# Reading side-chain substitutions in a minibinder against a YbjN domain

The target is a YbjN domain-containing protein from Sphingomonadales, and the sequence used here may represent just one domain of it.

Target sequence: MNVRWLLAALAAGVMAPSVAEAATTVTAIRPDGVAEALTNLGYTAELAKDANGDPLINADIGGWQAALMFYECNEKTHDGCQSLQFVANFTPEKKFTAEDAVKFMRNTRFASVSLTQDQSVTMTWDVVTGKGIDLEVFSNAVDMFRSAMDTLGTEVFK

Starting sequence of the 72-residue minibinder: MTDEEADAAARAFLRAHGAEEIFTPKVKKLPDGNFTVFAPYRERGDSRIFYVLLLVDPQGKVKILQKMIIQY

The two are predicted to dock like this:
């Protein structure tokens, strides 16, 4: 009775498939992957659905609340989305004018600013992912949007 | 002011502004002594969830920084 047959049983355990490979791309096609990418950056991300049934993510990005809206989704199944829009809405006490918005955008990248009818200040930035963009590219976009939110929040509440 | 006091001020503010159900707030103390309070909540007569970020100063004064309408 030799020990050789006991070693063969251990080799099978080593060949167990690893599922530890993380996605290296981010795509609006997979909203759970987008939420995971945000969480891995240290932000909160909650996957939800909008009123039309399209995916939506609610996120705390560096102390500011933001949403990621999903676009170019299948109109029947609400999946297969091709792009994202980062959205942050600010509620000023002191009027923030169209001239203020233009001045902000002149000095800030990765932000479009609009004023709503109720005088809210909405900052947006769109990202086309298609089948996927590099995870590092997505992470840099999030960081730039976070920086823009910090700057706009300072200007709106000064 | 404590985190618990900021939470209480935020809840009182939301109820005074029509909140019927407030979901667990998240409180963060800022370096300047102010607090932010993030709270999902539902207004009376509305099935939608609103997400709000509130600023609470050390005296308990509350103002809205951000408000978004979110649905499940």
């Amino acid at each position: 009775m030799n020990v050789r047959w006991l070693l063969a049983a251990l080799a099978a355990g080593v060949m167990a498939p690893s599922v530890a490979e993380a996605a290296t791309t981010v795509t609006a096609i997979r909203p759970d992957g987008v939420a995971e990418a945000l969480t891995n950056l240290g932000y909160t991300a909650e996957l939800a659905k909008d009123a039309n049934g399209d995916p939506l993510i609610n996120a705390d990005i560096g102390g500011w609340q933001a949403a990621l809206m999903f676009y170019e989704c299948n109109e029947k199944t609400h999946d297969g989305c091709q792009s994202l829009q980062f959205v942050a809405n600010f509620t000023p006490e002191k009027k923030f004018t169209a001239e203020d918005a233009v001045k902000f955008m002149r000095n800030t990248r990765f932000a479009s600013v609009s004023l709503t009818q109720d005088q809210s200040v909405t900052m947006t930035w769109d990202v086309v992912t298609g089948k996927g963009i590099d995870l590092e590219v997505f992470s840099n976009a999030v960081d730039m949007f976070r920086s823009a939110m910090d700057t706009l929040g300072t200007e709106v509440f000064k | 002011m404590t985190d618990e006091e900021a939470d209480a001020a935020a809840r009182a503010f939301l109820r005074a502004h029509g909140a019927e159900e407030i979901f667990t707030p998240k409180v963060k103390k800022l370096p300047d002594g102010n607090f932010t309070v993030f709270a999902p909540y539902r207004e009376r007569g509305d099935s939608r969830i609103f997400y709000v970020l509130l600023l609470v100063d050390p005296q308990g004064k509350v103002k809205i920084l951000q408000k978004m309408i979110i649905q499940y």

The site lies mostly on the target's strands, which carry Asp50, Leu56, Asn58, Trp64 to Ala67 and Val87 to Phe90. Loop residues such as Ala51, Gly63 and Thr91 contribute too, as does Phe157 on a helix.

All structures and binding outcomes here are computed predictions, and none comes from an experiment. Each mutant is made from the running best, the most favorable design up to that point, and is compared with it.

## 1. Leu65→Ala

The Leu65→Ala mutant is predicted to be strongly affinity-reducing, so the starting design stays. Leu65, on binder strand 5, rests against target Trp64 and Phe157 and shares a backbone hydrogen bond with target Thr91. With alanine, the binder cannot be placed reliably on the target. A methyl group is probably too small to replace leucine against these aromatic rings.

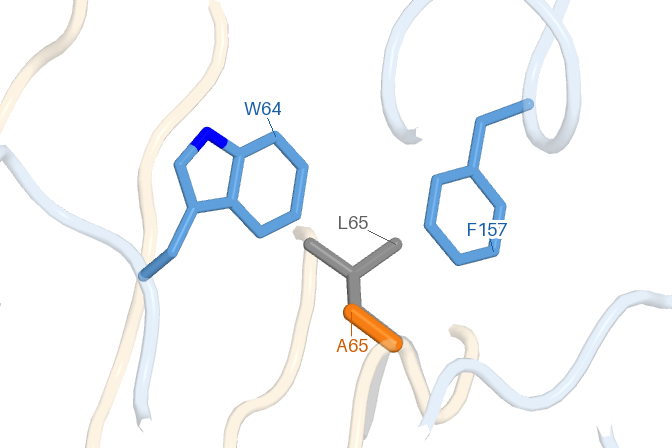
Leu65→Ala near target Trp64 and Phe157, with the old side chain in gray, the new one in orange and target residues in blue. The close-ups each come from a single predicted structure, whose polar contacts are dashed; the discussion ignores those that don't recur across predictions.

## 2. Tyr51→Ser

Tyr51→Ser is a predicted gain for binding and gives a new running best. Tyr51, on binder strand 4, hydrogen-bonds to target Glu46 and leans on target Asn58, whereas serine makes no consistent contact in this model. Elsewhere, the backbone of binder Ile70 gains a hydrogen bond to target Asn58, and binder Tyr72 settles against target Asp50 and Leu56. Removing the bulky ring may let the binder's C-terminal end lie closer.

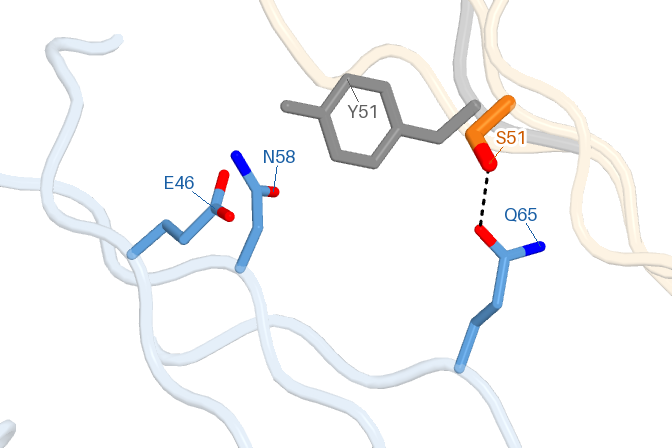
Tyr51→Ser with target Glu46, Asn58 and Gln65.

## 3. Leu53→Phe

Bearing the Leu53→Phe substitution, the binder is predicted to bind the target less strongly, and leucine stays. On binder strand 4, Leu53 lies against target Trp64. Phenylalanine keeps that contact and also reaches target Gln65. The contacts alone do not explain the loss, though the larger, rigid ring may fit awkwardly.

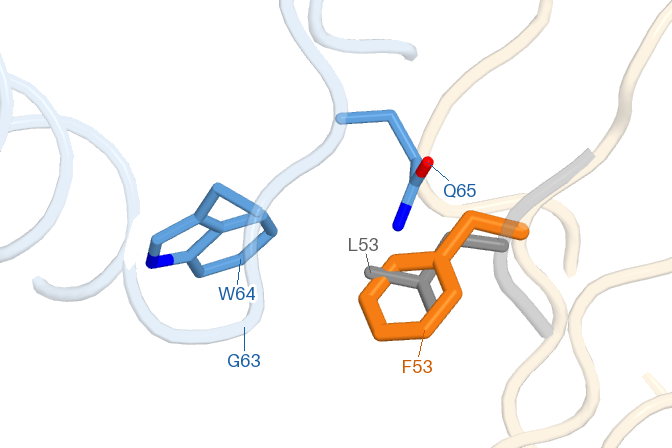
Leu53→Phe with target Gly63, Trp64 and Gln65.

## 4. Leu65→Asn

The Leu65→Asn mutant is computed to be affinity-reducing and is set aside. Asparagine preserves both the backbone hydrogen bond with target Thr91 and the contact with target Phe157, so the difference presumably lies in chemistry. A polar amide is costly to shield from water against an aromatic ring. Together with the alanine result, this suggests that the position needs both bulk and nonpolar character.

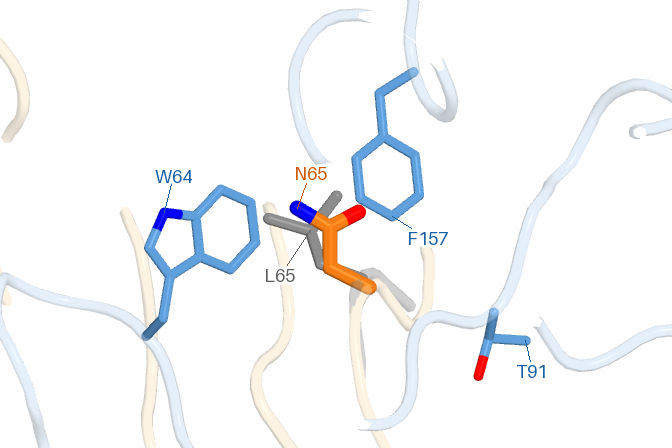
Leu65→Asn with target Trp64, Thr91 and Phe157.

## 5. Ile64→Glu

Ile64→Glu is a modelled gain for binding and joins Ser51 in the running best. Ile64, on binder strand 5, sits against target Thr91. Glutamate maintains that packing and adds a hydrogen bond to the same residue. Threonine has both nonpolar and polar surface, so a carbon stem with a polar tip plausibly complements it better than a pure hydrocarbon does.

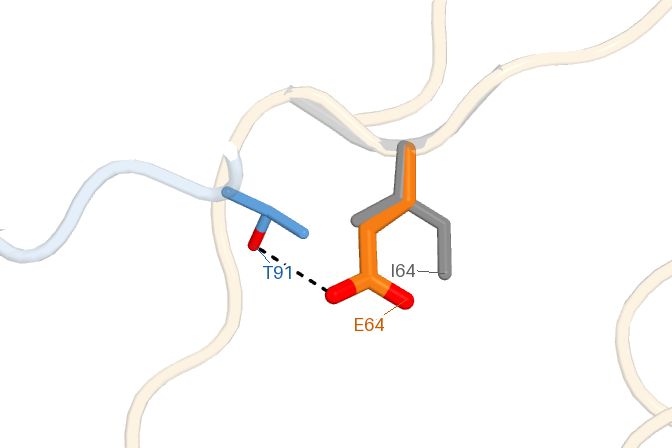
Ile64→Glu with target Thr91.

## 6. His17→Arg/Tyr72→Gln

Bearing His17→Arg/Tyr72→Gln, the binder is expected to bind less strongly, and neither substitution is kept. Position 17, on binder helix 1, has no lasting target contact with either side chain. Tyr72, in the binder's terminal loop, covers target Asp50, Ala51 and Leu56, while glutamine reaches only Ala51.

The hydrogen bonds that binder Ser51 now makes to target Gln65 in the running best also disappear. Position 72 is the likelier cause, but this mutant alone cannot separate the two substitutions.

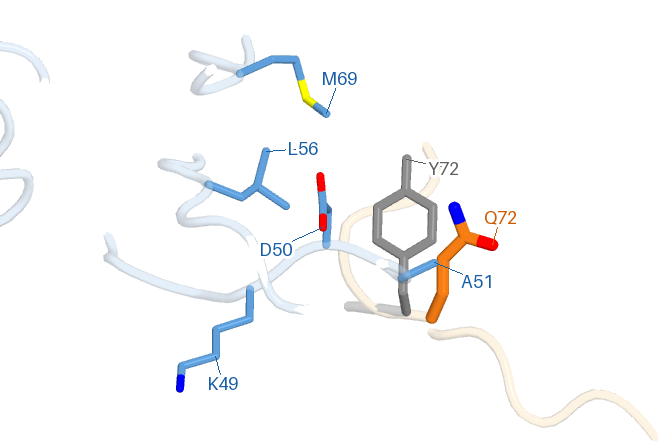
Tyr72→Gln with target residues including Asp50, Ala51 and Leu56.

## 7. Tyr72→Gln

The single Tyr72→Gln mutant is predicted to be affinity-reducing, so tyrosine stays. Glutamine here touches target Asp50 and Ala51 but loses Leu56. The substitution is therefore unfavorable even without a change at binder position 17, probably because a slim amide cannot cover the target's leucine as an aromatic ring does.

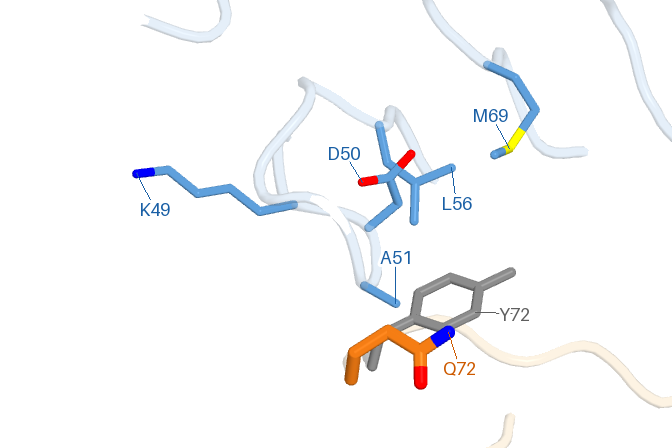
Tyr72→Gln near target Lys49, Asp50, Ala51, Leu56 and Met69.

## 8. Leu53→Val/Glu64→Gly

Leu53→Val/Glu64→Gly is a large predicted loss for binding and is dropped. The shorter valine meets target Gln65 instead of Trp64. Glycine gives up the hydrogen bond to target Thr91 and only grazes that residue and target Phe157. Binder Ser51 also loses its hydrogen bonds to target Gln65, and packing against target Asn89 passes from binder Gln66 to Met68.

Both substitutions remove useful-looking contacts, and glycine may loosen the strand, but neither can be assigned the loss alone.

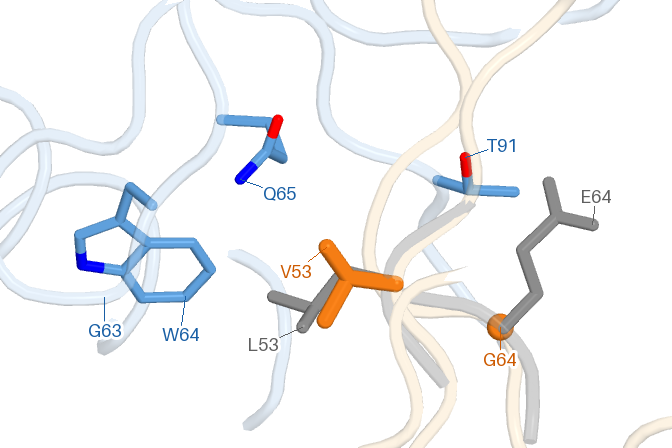
Leu53→Val/Glu64→Gly with target Gly63, Trp64, Gln65 and Thr91.

## 9. Thr36→Lys/Phe38→Gln

Bearing Thr36→Lys/Phe38→Gln, the binder is predicted to bind more strongly, and both substitutions enter the running best. The two positions lie on binder strand 3. Thr36 has no stable target contact, whereas the longer lysine hydrogen-bonds to the backbone of target Gly63. Gln38 lies against target Gln65, as phenylalanine does before the change.

Lysine's amino group suits a backbone carbonyl, and glutamine is a natural neighbor for another amide. Either or both could account for the gain.

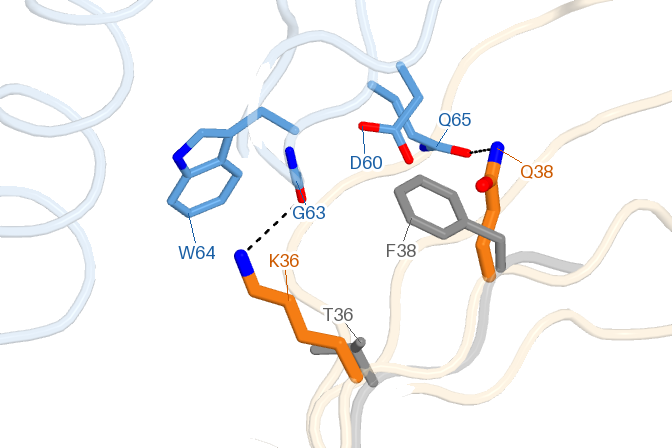
Thr36→Lys/Phe38→Gln with target Asp60, Gly63, Trp64 and Gln65.

## 10. Tyr72→His

The Tyr72→His mutant is modelled as affinity-reducing and is not kept. Histidine retains the contacts with target Asp50 and Ala51 but, like glutamine, misses Leu56. A ring alone appears insufficient, and tyrosine's greater reach and broader nonpolar face probably matter.

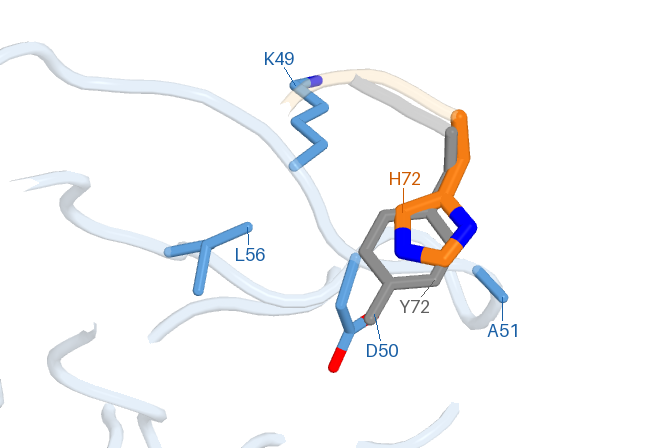
Tyr72→His with target Lys49, Asp50, Ala51 and Leu56.

## 11. Met68→Asn

Met68→Asn is predicted to be roughly binding-neutral, leaving the running best unchanged. Met68, on binder strand 5, stretches across target Gln65, Ala66, Ala67 and Ala88. Asparagine trades this packing for a hydrogen bond to target Asn89, while the backbone of binder Lys67 loses its own bond to that residue. The gain and losses seem to offset each other.

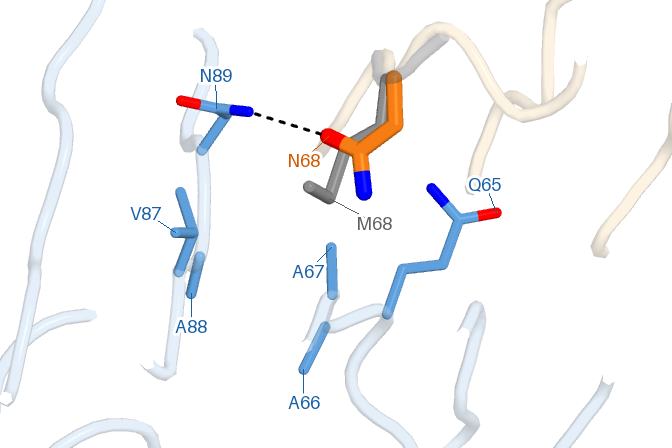
Met68→Asn with target Gln65 to Ala67 and Val87 to Asn89.

## 12. Met68→Gln

Bearing Met68→Gln, the binder is expected to bind with about the same strength, and methionine stays. Glutamine replaces methionine's packing with a hydrogen bond to the backbone of target Ala66, and the bond from binder Lys67 to target Asn89 is again lost. This position apparently accepts an amide that finds a hydrogen-bond partner.

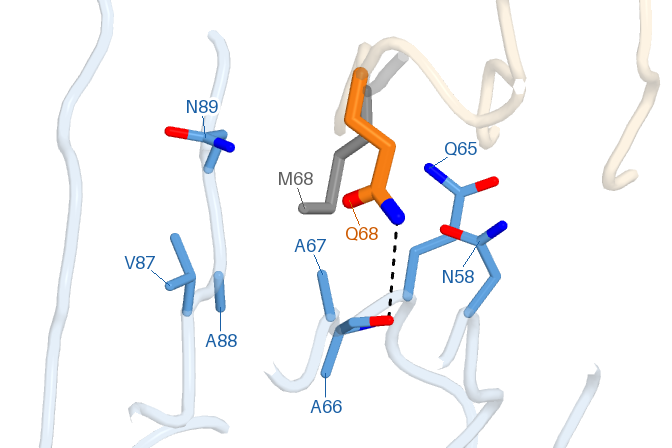
Met68→Gln with target residues including Ala66, Ala67, Ala88 and Asn89.

## 13. Phe23→Leu

The Phe23→Leu mutant is computed to be essentially affinity-neutral and is not carried forward. Position 23 lies in a binder loop, where neither side chain consistently meets the target. Binder Met68 loses its contact with target Ala88 at no evident cost, in keeping with the tolerance seen at position 68.

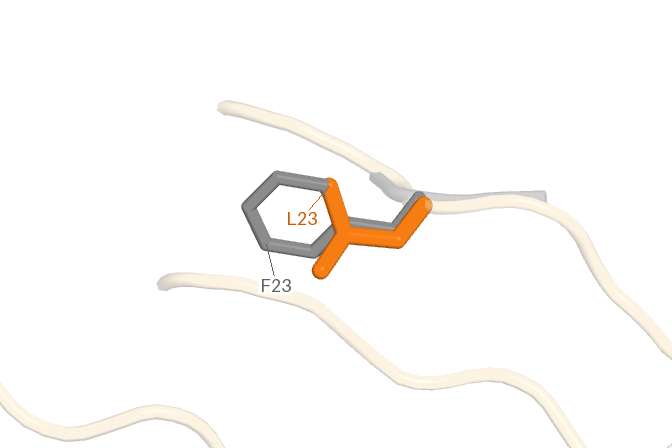
Phe23→Leu, with no target residue near enough to be drawn.

## 14. Gln66→Leu

Gln66→Leu is a large predicted loss for binding, so glutamine stays. On binder strand 5, Gln66 nestles among target Trp64, Gln65, Asn89 and Phe90 and hydrogen-bonds to the backbones of Gln65 and Asn89. The leucine mutant yields no dependable bound arrangement. The amide probably ties the two target strands to the binder through polar groups that leucine cannot satisfy.

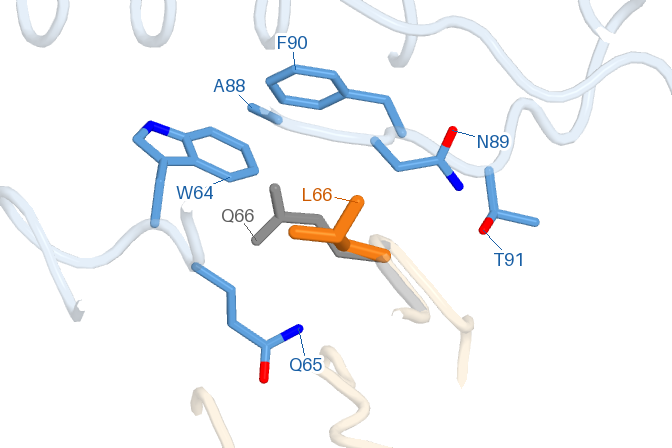
Gln66→Leu, laid onto the earlier design's pose, with target Trp64, Gln65 and Ala88 to Thr91.

## 15. Tyr72→Lys

Bearing Tyr72→Lys, the binder is predicted to bind far less strongly, and the running best stands. Lysine touches only target Ala51, giving up Asp50 and Leu56, and the backbone of binder Ile70 loses its hydrogen bond to target Asn58. No salt bridge with target Asp50 appears, despite the opposite charges. Without the tyrosine ring, the end of the binder may be less securely held.

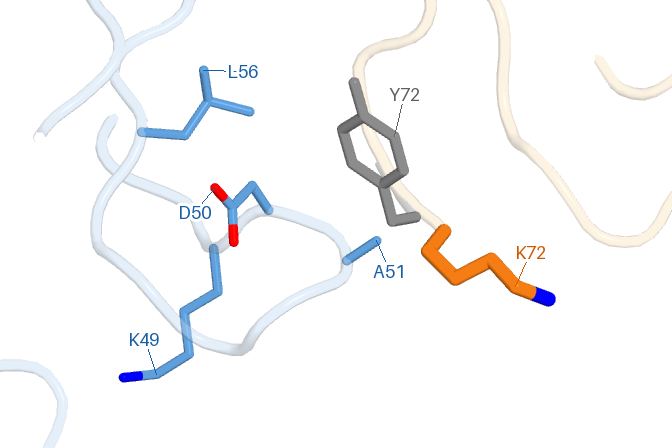
Tyr72→Lys with target Lys49, Asp50, Ala51 and Leu56.

## 16. Val52→Gln

The Val52→Gln mutant is predicted to be about affinity-neutral, and valine stays. Either residue at this position on binder strand 4 only brushes target Gln65. The added amide finds no new partner on the target, which may be why so little changes.

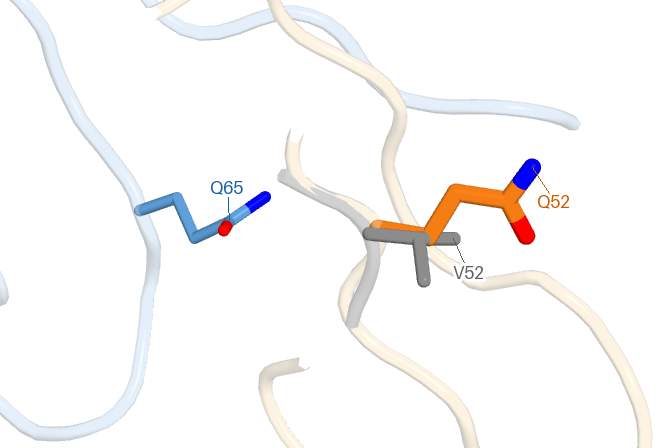
Val52→Gln with target Gln65.

## What this target wants from a binder

The best design overall carries Thr36→Lys/Phe38→Gln/Tyr51→Ser/Ile64→Glu. It is predicted to bind far better than the starting design, and its interface is modelled with confidence.

Final sequence: MTDEEADAAARAFLRAHGAEEIFTPKVKKLPDGNFKVQAPYRERGDSRIFSVLLLVDPQGKVKELQKMIIQY

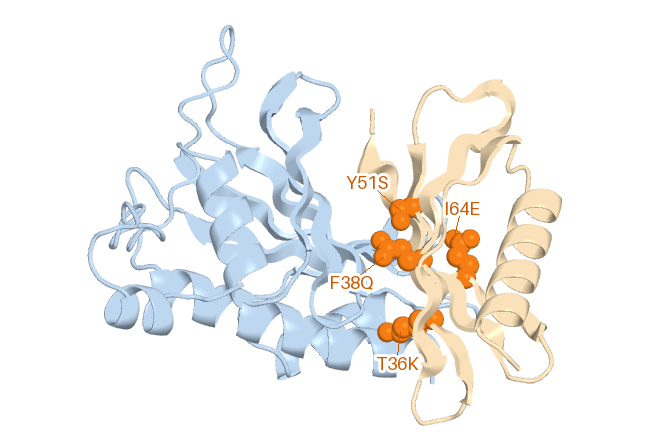
The whole final complex, with the target in pale blue, the binder in pale orange and the side chains that differ from the start as orange spheres.

Binder strand 5 carries the interface, with backbone hydrogen bonds to target Thr91, Asn89 and Asn58. Along it, the predictions favor a sizeable nonpolar leucine at 65 against target Trp64 and Phe157, a glutamine at 66 that bonds to the target's backbone, and a glutamate at 64 that both packs and bonds with target Thr91. Just past the strand, they favor tyrosine at 72, the only residue tried there that reaches target Leu56.

On the binder's supporting strands, they favor a small serine at 51, leucine at 53 beside target Trp64, and Lys36 with Gln38, which are assessed only as a pair. Binder positions 23, 52 and 68 tolerate the substitutions tried without benefiting from them.

The predictions argue against shrinking binder Leu65 or making it polar, swapping the amide of Gln66 for a hydrocarbon, and replacing Tyr72 with glutamine, histidine or especially lysine. They also disfavor tyrosine at 51, phenylalanine at 53, and trimming positions 53 and 64 together.